Changing a nanobody against a nucleotidyltransferase domain protein

The target is a polymerase beta nucleotidyltransferase domain-containing protein from the Rhizobium/Agrobacterium group, possibly just one domain of it: MNITDKQLADIRAWAAQNPLITSVQLFGSRVRGTARADSDLDVAIGAGFGEDALQTWIIHKGTWEAELRALTGLVVNVDLYHPTLAAHVRGYVEECGFEVYRQSVTGEKGA

The starting binder is a nanobody (VHH): QVQLQESGGGLVQAGGSLRLSCAASGNISRFYIMGWYRQAPGKEREFVAAILIDGIAAYADSVKGRFTISRDNAKNTVYLQMNSLKPEDTAVYYCASLSNSYWGQGTQVTVSS

Folding the sequences together gives this model.
Amino acid sequence: MNITDKQLADIRAWAAQNPLITSVQLFGSRVRGTARADSDLDVAIGAGFGEDALQTWIIHKGTWEAELRALTGLVVNVDLYHPTLAAHVRGYVEECGFEVYRQSVTGEKGA
Amino acid sequence: QVQLQESGGGLVQAGGSLRLSCAASGNISRFYIMGWYRQAPGKEREFVAAILIDGIAAYADSVKGRFTISRDNAKNTVYLQMNSLKPEDTAVYYCASLSNSYWGQGTQVTVSS
């Protein structure tokens, strides 16, 4: 992967501090190992499991891209991850994804 | 290359309606989430509405119930139907691909009181 161990650790810590984030997965050329130095970092972020996840993701996408850019020094493109929505992103993640973070608490409390 | 072209802006009286269109062209393999943002003079660009490729939509609270986003995937076109327009809706409206951060040039909407 064209991503450093420090970048992975910083992303994981960032995600763990935000209760709105239920998962973070990387995909695209940096995961495949085909990235150029100026390639974007493709990030699929889950923002819950229900219908509200889309609205949460849309409200926060720009902030999350900016925060991840500050952490990684890369241009970040945030896509939606959801178990039943955004099937195109799910397909990319299933083929060539790398899970960085998964929240275990929010989904179990029946929120 | 990808291009987003907005149209349908103009001058309308308060209470009126406009329909904005956004046509996508070029290499458009990643238009999963499309949306509209707006920017009034002296303000930051703000979210208006977004729609997934399968038709699921989300709206800012300020436009919910008045604006409707839709898409025609065969034409690679996204629409924003704006009803019950208020002077506060006056802004440049930008079409965007939220999946990969492409932006249109914007179309002016002016709502007179």
């Amino acid at each position: 992967m064209n991503i450093t161990d420090k970048q992975l650790a910083d992303i994981r810590a960032w995600a763990a501090q935000n209760p709105l984030i239920t998962s973070v997965q990387l995909f695209g050329s940096r995961v495949r190992g085909t990235a150029r130095a100026d390639s974007d970092l493709d990030v699929a972020i889950g923002a819950g499991f229900g219908e509200d996840a889309l609205q949460t993701w849309i409200i926060h996408k720009g902030t999350w891209e900016a925060e991840l850019r500050a952490l990684t020094g890369l241009v970040v493109n945030v896509d939606l991850y959801h178990p039943t929505l955004a099937a195109h992103v799910r397909g990319y993640v299933e083929e060539c994804g790398f899970e960085v973070y998964r929240q275990s608490v929010t989904g179990e409390k029946g929120a | 290359q990808v291009q987003l072209q907005e149209s349908g802006g103009g001058l309308v009286q308060a209470g009126g309606s406009l329909r904005l269109s956004c046509a996508a062209s070029g290499n458009i393999s990643r238009f999963y989430i499309m949306g509209w943002y707006r920017q009034a003079p002296g303000k930051e660009r703000e979210f208006v509405a977004a729609i997934l490729i399968d038709g699921i939509a989300a709206y800012a609270d300020s436009v919910k119930g008045r604006f409707t986003i839709s898409r025609d995937n065969a034409k690679n076109t996204v629409y924003l139907q704006m009803n019950s327009l208020k002077p506060e809706d006056t802004a440049v409206y930008y079409c965007a691909s939220l999946s990969n951060s492409y932006w249109g040039q914007g179309t002016q909407v002016t709502v007179s009181s």

The site on the target includes a helical stretch (E51, L54, Q55, W57, I58, K61), a strand (N77 to L80), and a loop (T84 to A87) leading into another helix (H88, V89, R90, Y92). Numbering runs sequentially along each chain, with no antibody scheme, and the nanobody's three binding loops are called CDR1, CDR2 and CDR3.

All structures and outcomes here come from computation, not experiment. Each mutant is made from, and compared with, the best design so far, called the current lead. At first this is the starting nanobody, which cannot be placed on the target with confidence.

Problem 1. What follows from changing R to N at position 30, Y to Q at position 32 and I to T at position 53?

Solution. The mutant is expected to be a far stronger binder and becomes the current lead. Binder Q32 in CDR1 hydrogen-bonds to target D79 and the backbone of target L80 and V89, while resting against target A86 and V89. Its amide can both donate and accept hydrogen bonds, which suits exposed backbone. Binder N30 and T53 make no lasting contact, so Q32 is a plausible contributor, although the three changes cannot be separated.

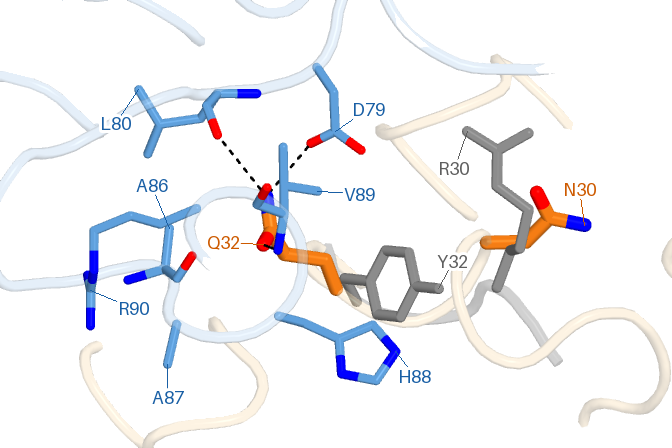
Y to Q at position 32 and R to N at position 30 near target D79, L80 and V89, with old side chains gray, new ones orange and target residues blue. Dashes in these pictures mark polar contacts in a single prediction; the description keeps to bonds found in a majority of the models.

Problem 2. How does the design fare with I to L at position 28, D to Q at position 54 and S to Q at position 99?

Solution. It scores far below the current lead and has no reliable placement. In the lead, binder D54 hydrogen-bonds to the backbone of target A86 and binder S99 to target D79, while binder I28 has no steady partner. The longer glutamines may overshoot those bonds.

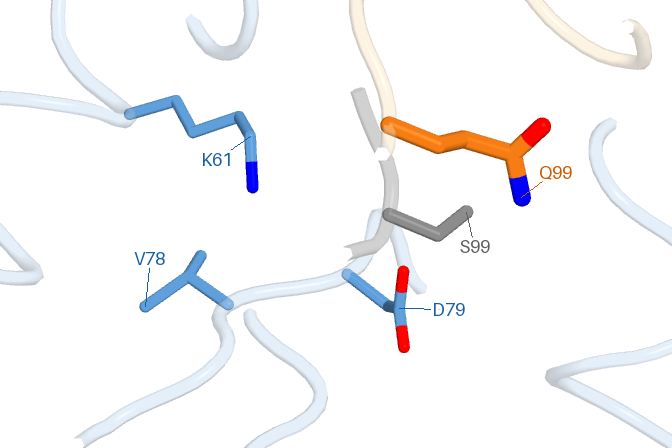
S to Q at position 99, beside target K61, V78 and D79.

Problem 3. What does L to T at position 52 do by itself?

Solution. The change is predicted to be harmful. Both versions of this CDR2 residue lie against target L54, so that contact survives. Threonine is smaller and more polar, and probably covers this hydrophobic spot less well.

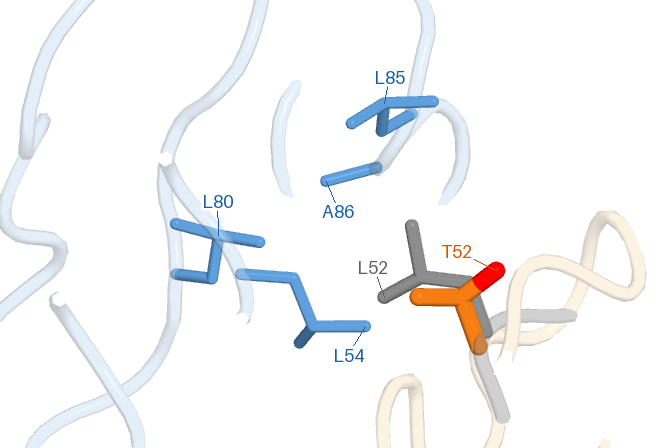
L to T at position 52, with target L54, L80, L85 and A86.

Problem 4. Does F to L at position 31 make a difference?

Solution. The modelled interface improves, and this mutant becomes the current lead. Neither side chain holds a contact with the target, but the neighbours gain: binder N30 now hydrogen-bonds to target D79, and binder Q32 to the backbone of target H88. The smaller leucine may let CDR1 settle into a better position.

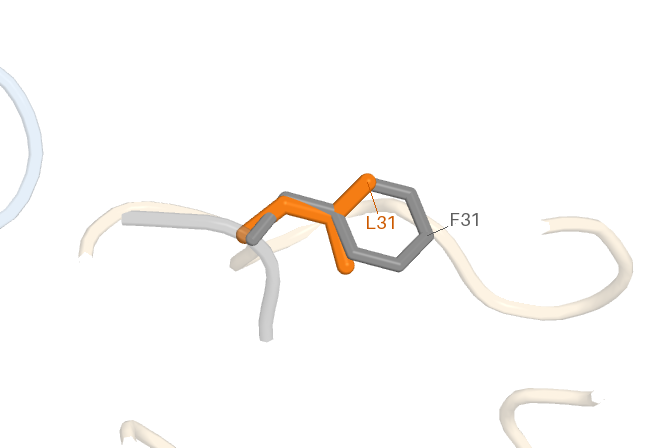
F to L at position 31, with no target residue near enough to draw.

Problem 5. What is the effect of S to G at position 29, I to T at position 56 and S to T at position 99?

Solution. A much weaker binder is expected, with no dependable pose. In the lead, the backbone of binder S29 bonds to target H88 and Y92, binder I56 touches target L85, and binder S99 bonds to target D79. Glycine could loosen CDR1, and a branched residue at 99 could misdirect the hydroxyl.

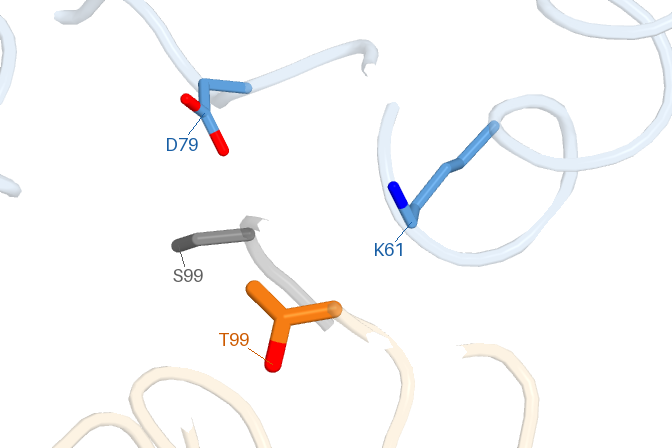
S to T at position 99, next to target K61 and D79.

Problem 6. Where do N to Y at position 30, Q to H at position 32 and L to D at position 98 leave the design?

Solution. It scores far below the current lead, and its placement becomes uncertain. The changes remove the amides of binder N30 and Q32, both bonded to target D79. They also put a charge where binder L98 lies against target W57, probably a poor match for that aromatic surface.

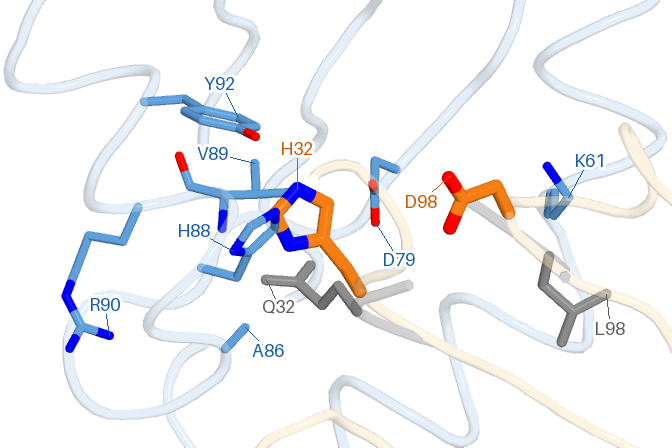
Q to H at position 32 and L to D at position 98, laid onto the lead's pose near target K61, D79 and H88.

Problem 7. What happens with A to N at position 58, Y to S at position 59 and S to Y at position 99?

Solution. The set is predicted to be very harmful, leaving no clear pose. In the lead, binder A58 fits against target L54 and Q55, while binder Y59 only grazes that Q55. Larger residues may be crowded at 58, or at 99, where serine bonds to target D79.

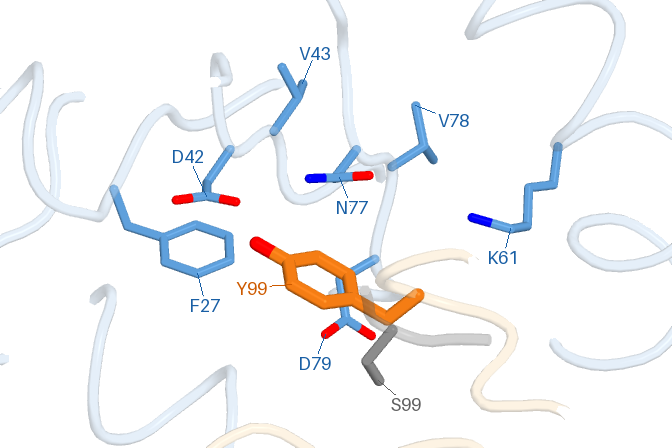
S to Y at position 99, laid onto the lead's pose near target K61, N77 and D79.

Problem 8. How does L to V at position 98 fare alone?

Solution. The mutant is expected to be a far weaker binder and cannot be placed reliably. Binder L98 in CDR3 leans on target W57, and its backbone hydrogen-bonds to target K61. Valine is also hydrophobic, but it is shorter and branches closer to the backbone. This isolated change suggests that the position needs leucine's reach and shape.

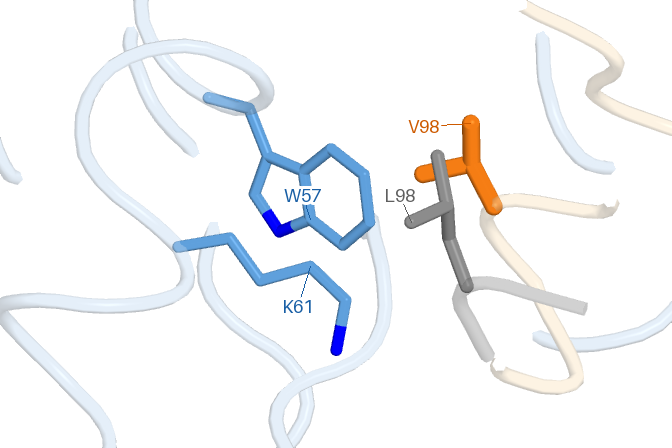
L to V at position 98, beside target W57 and K61.

Problem 9. What comes of Q to L at position 32, I to N at position 56 and S to K at position 99?

Solution. The modelled interface deteriorates sharply, and no trustworthy pose remains. Leucine cannot make the side-chain hydrogen bonds of binder Q32, and asparagine replaces a nonpolar contact with target L85. Lysine might seem a natural partner for target D79, but any such attraction fails to rescue this combination.

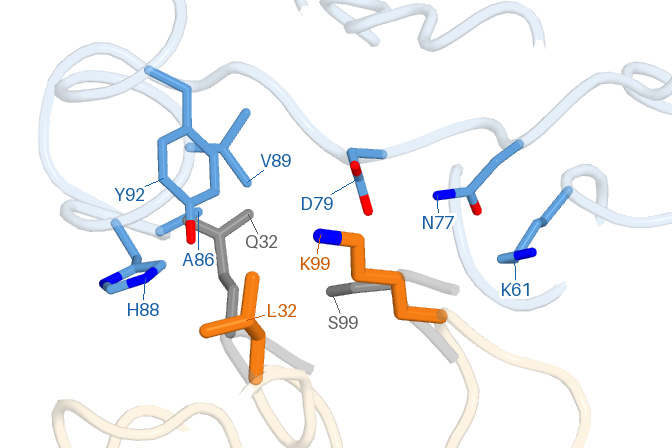
Q to L at position 32 and S to K at position 99, with target N77, D79 and H88.

Problem 10. How do Q to I at position 32, D to Y at position 54 and L to F at position 98 compare with the current lead?

Solution. The mutant scores far below it, without a settled pose. Isoleucine gives up the amide that links binder Q32 to target D79 and nearby backbone. Bulky rings replace binder D54, by the target loop, and binder L98, by target W57. Any of these could be responsible.

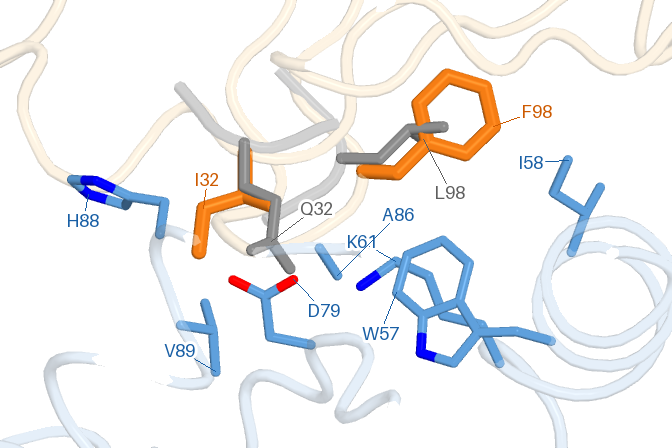
Q to I at position 32 and L to F at position 98, laid onto the lead's pose near target W57, D79 and V89.

Problem 11. What is predicted for I to M at position 33, I to H at position 56 and N to Q at position 100?

Solution. Binding is predicted to be much weaker, and the placement is unclear. In the lead, binder I33 nestles among target L54, W57 and L80, binder I56 meets target L85, and binder N100 just brushes target N77. Disturbed hydrophobic packing seems the likeliest cause.

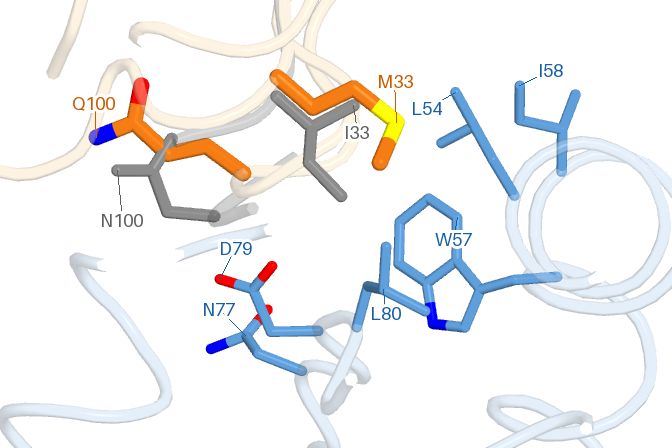
I to M at position 33 and N to Q at position 100, with target L54, W57, N77 and L80.

Problem 12. What results from S to I at position 29, D to T at position 54 and L to F at position 98?

Solution. These changes are predicted to be very harmful, and no convincing pose emerges. Binder S29 bonds to target H88 and Y92 through its backbone, which isoleucine could shift. Threonine may lose the bond to target A86, and phenylalanine may fit poorly against target W57.

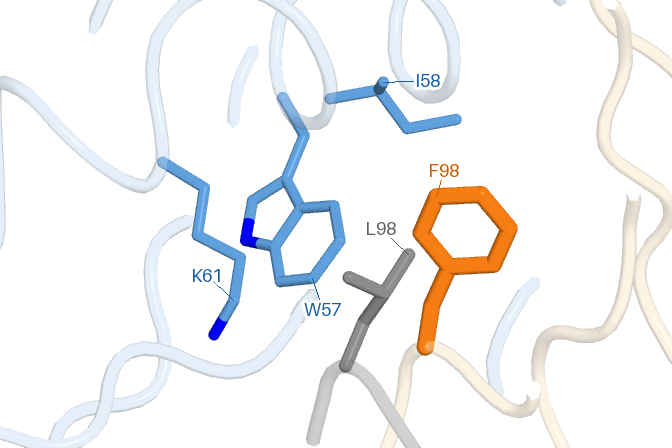
L to F at position 98, near target W57, I58 and K61.

Problem 13. How does the design respond to N to R at position 30, I to L at position 33 and S to Y at position 99?

Solution. It scores far below the current lead and loses its defined placement. Binder N30 and S99, both small partners of target D79, give way to large side chains that may not fit there. Leucine at 33 also reshapes the surface offered to target L54, W57 and L80.

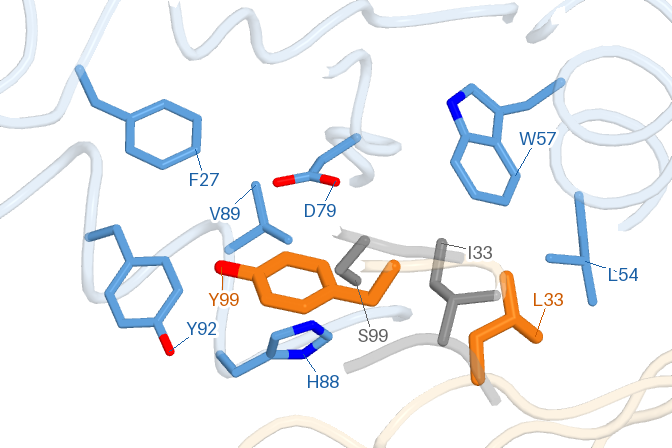
S to Y at position 99 and I to L at position 33, with target L54, W57 and D79.

Problem 14. What does S to T at position 101 do?

Solution. The change is predicted to be harmless, scoring about level with the current lead, and is not carried forward. Serine skims target K61, E65 and N77, and threonine skims only K61. The backbone of binder Y59 gains a bond to target Q55 while binder Q32 loses its bond to the backbone of target H88, perhaps an even trade.

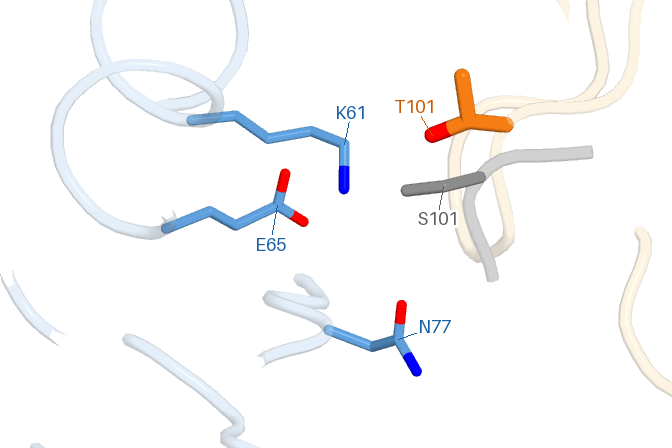
S to T at position 101, beside target K61, E65 and N77.

Problem 15. What follows from N to R at position 30, Q to Y at position 32 and S to N at position 99?

Solution. The mutant is expected to be a weaker binder. All three positions lose their hydrogen bonds to target D79, though binder N99 still touches it. Binder R30 hardly reaches target Y92. Binder Y32 lies against target H88 and Y92 and bonds to the latter, but lacks glutamine's bonds to the target backbone. Binder S29, I33 and A50 also lose contacts. The aromatic packing apparently cannot make up for these losses.

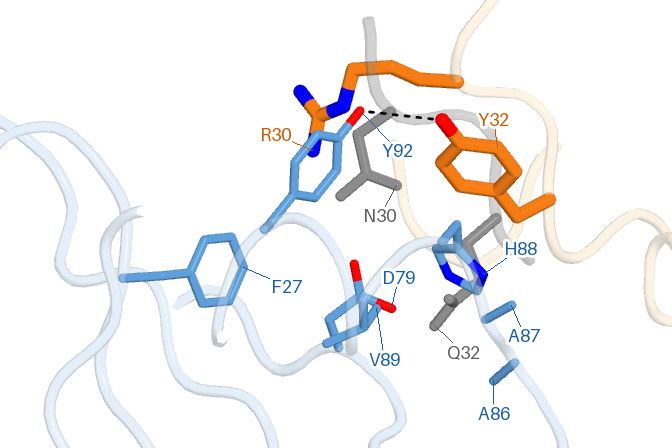
Q to Y at position 32 and N to R at position 30, with target D79, H88 and Y92.

Problem 16. What is the effect of I to G at position 33, A to D at position 57 and L to K at position 98?

Solution. The modelled interface deteriorates severely, leaving the pose in doubt. Binder I33 and L98 both cover target W57 in the lead, and replacing them with glycine and a charged residue probably strips that cover. Aspartate adds a charge where binder A57 lightly touches target L54.

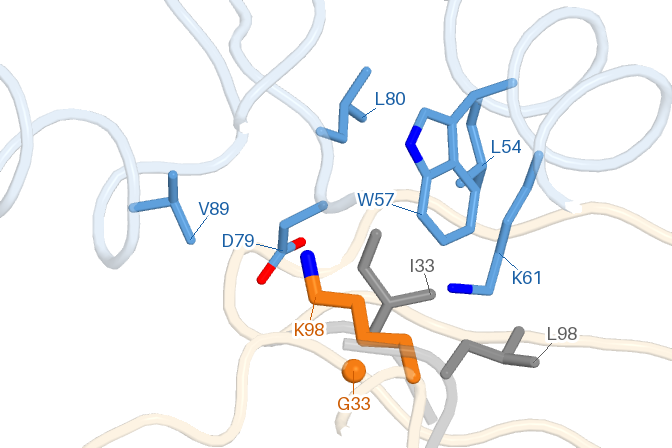
L to K at position 98 and I to G at position 33, laid onto the lead's pose near target L54, W57 and K61.

Problem 17. What happens with T to D at position 53, D to L at position 54 and I to T at position 56?

Solution. The mutant scores far above the current lead and replaces it. Where threonine had no steady contact, binder D53 sits against target A86 and A87 and hydrogen-bonds to the backbone of target A87 and H88. A carboxylate suits the start of a helix, where backbone NH groups are often free. Binder L54 gives up aspartate's bond to target A86 but spreads over target L85, A86 and A87.

Binder position 56 switches from target L85 to E51, binder L52 picks up target L85, and binder I33 loses target L54. CDR2 seems to gain from pairing a polar anchor with a hydrophobic neighbour, though no single change can take the credit. T56 also appeared in mutant 5, a reminder that a group's outcome need not apply to each member.

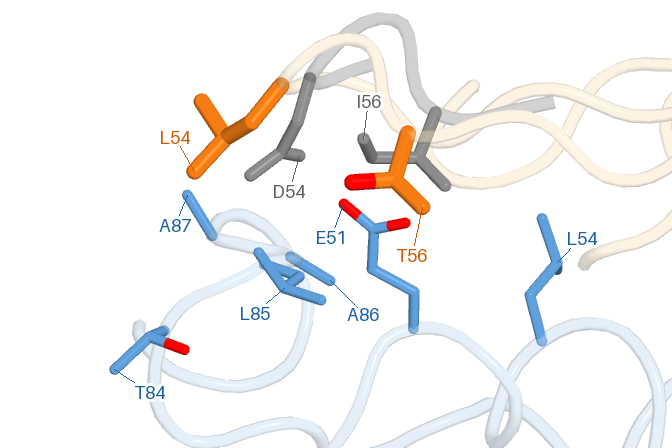
D to L at position 54 and I to T at position 56, with target E51, L85, A86 and A87.

Problem 18. How does D to Q at position 53 fare?

Solution. This change is predicted to be very harmful. Binder Q53 merely brushes target H88, and aspartate's bonds to the target backbone are gone. Binder L52 and L54 lose target A86, and binder Q32 loses its bond to the backbone of target H88. The short, charged aspartate therefore appears to hold its neighbours in place too.

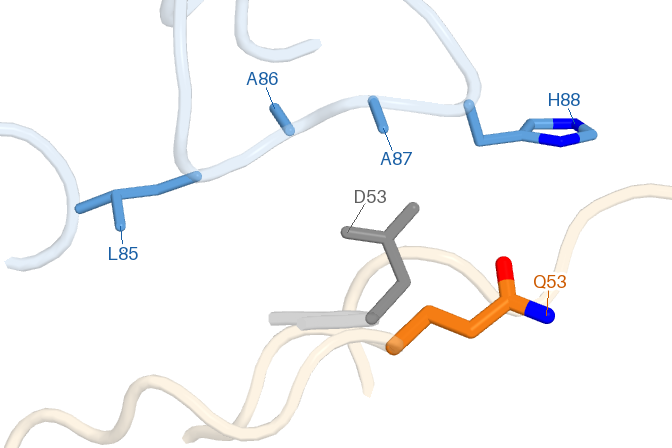
D to Q at position 53, beside target L85, A86, A87 and H88.

Problem 19. What comes of I to V at position 33, L to K at position 52 and L to F at position 98?

Solution. A far weaker binder is expected, with no credible placement. In the lead, binder L52 sits among target L54, L80, L85 and A86, a nonpolar patch where burying lysine would probably be costly. The other changes alter both residues that rest on target W57.

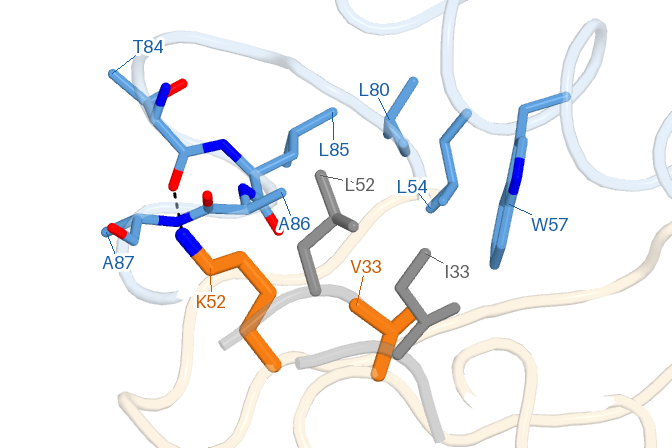
L to K at position 52 and I to V at position 33, with target L54, W57, L80 and L85.

The best design overall is mutant 17, which scores far above the start and has a confidently predicted interface. It carries N30, L31, Q32, D53, L54 and T56 in place of the original residues.

Its sequence is: QVQLQESGGGLVQAGGSLRLSCAASGNISNLQIMGWYRQAPGKEREFVAAILDLGTAAYADSVKGRFTISRDNAKNTVYLQMNSLKPEDTAVYYCASLSNSYWGQGTQVTVSS

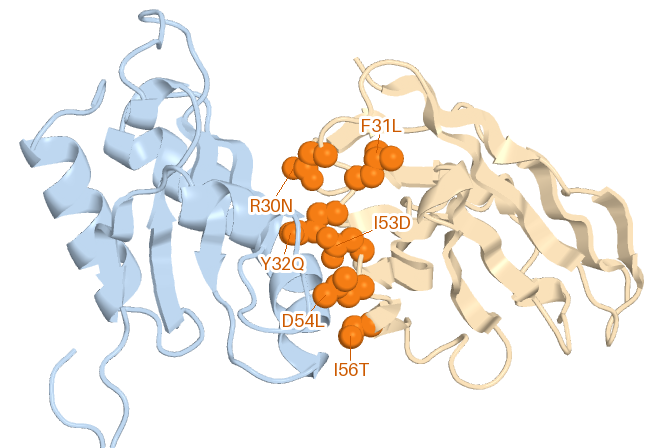
The whole final complex, with the target pale blue, the binder pale orange and side chains that differ from the start as orange spheres.

The predictions favor compact polar partners for target D79 and the nearby backbone: binder N30, Q32 and S99, with the backbone of binder S29 reaching target H88 and Y92. They favor aspartate at binder position 53, against the backbone of target A87 and H88, and leucine over phenylalanine at binder position 31, apparently for its effect on CDR1.

They also favor well-fitted nonpolar side chains: binder I33 and L98 on target W57, binder L52 and L54 around target L85 and A86, binder F47 and A50 on target I58, and binder A58 by target L54. Single changes argue against threonine at binder position 52, glutamine at 53 and valine at 98. Combined changes suggest, less firmly, avoiding bulk at 30 and 99, loss of the amide at 32, and charges in the hydrophobic patches.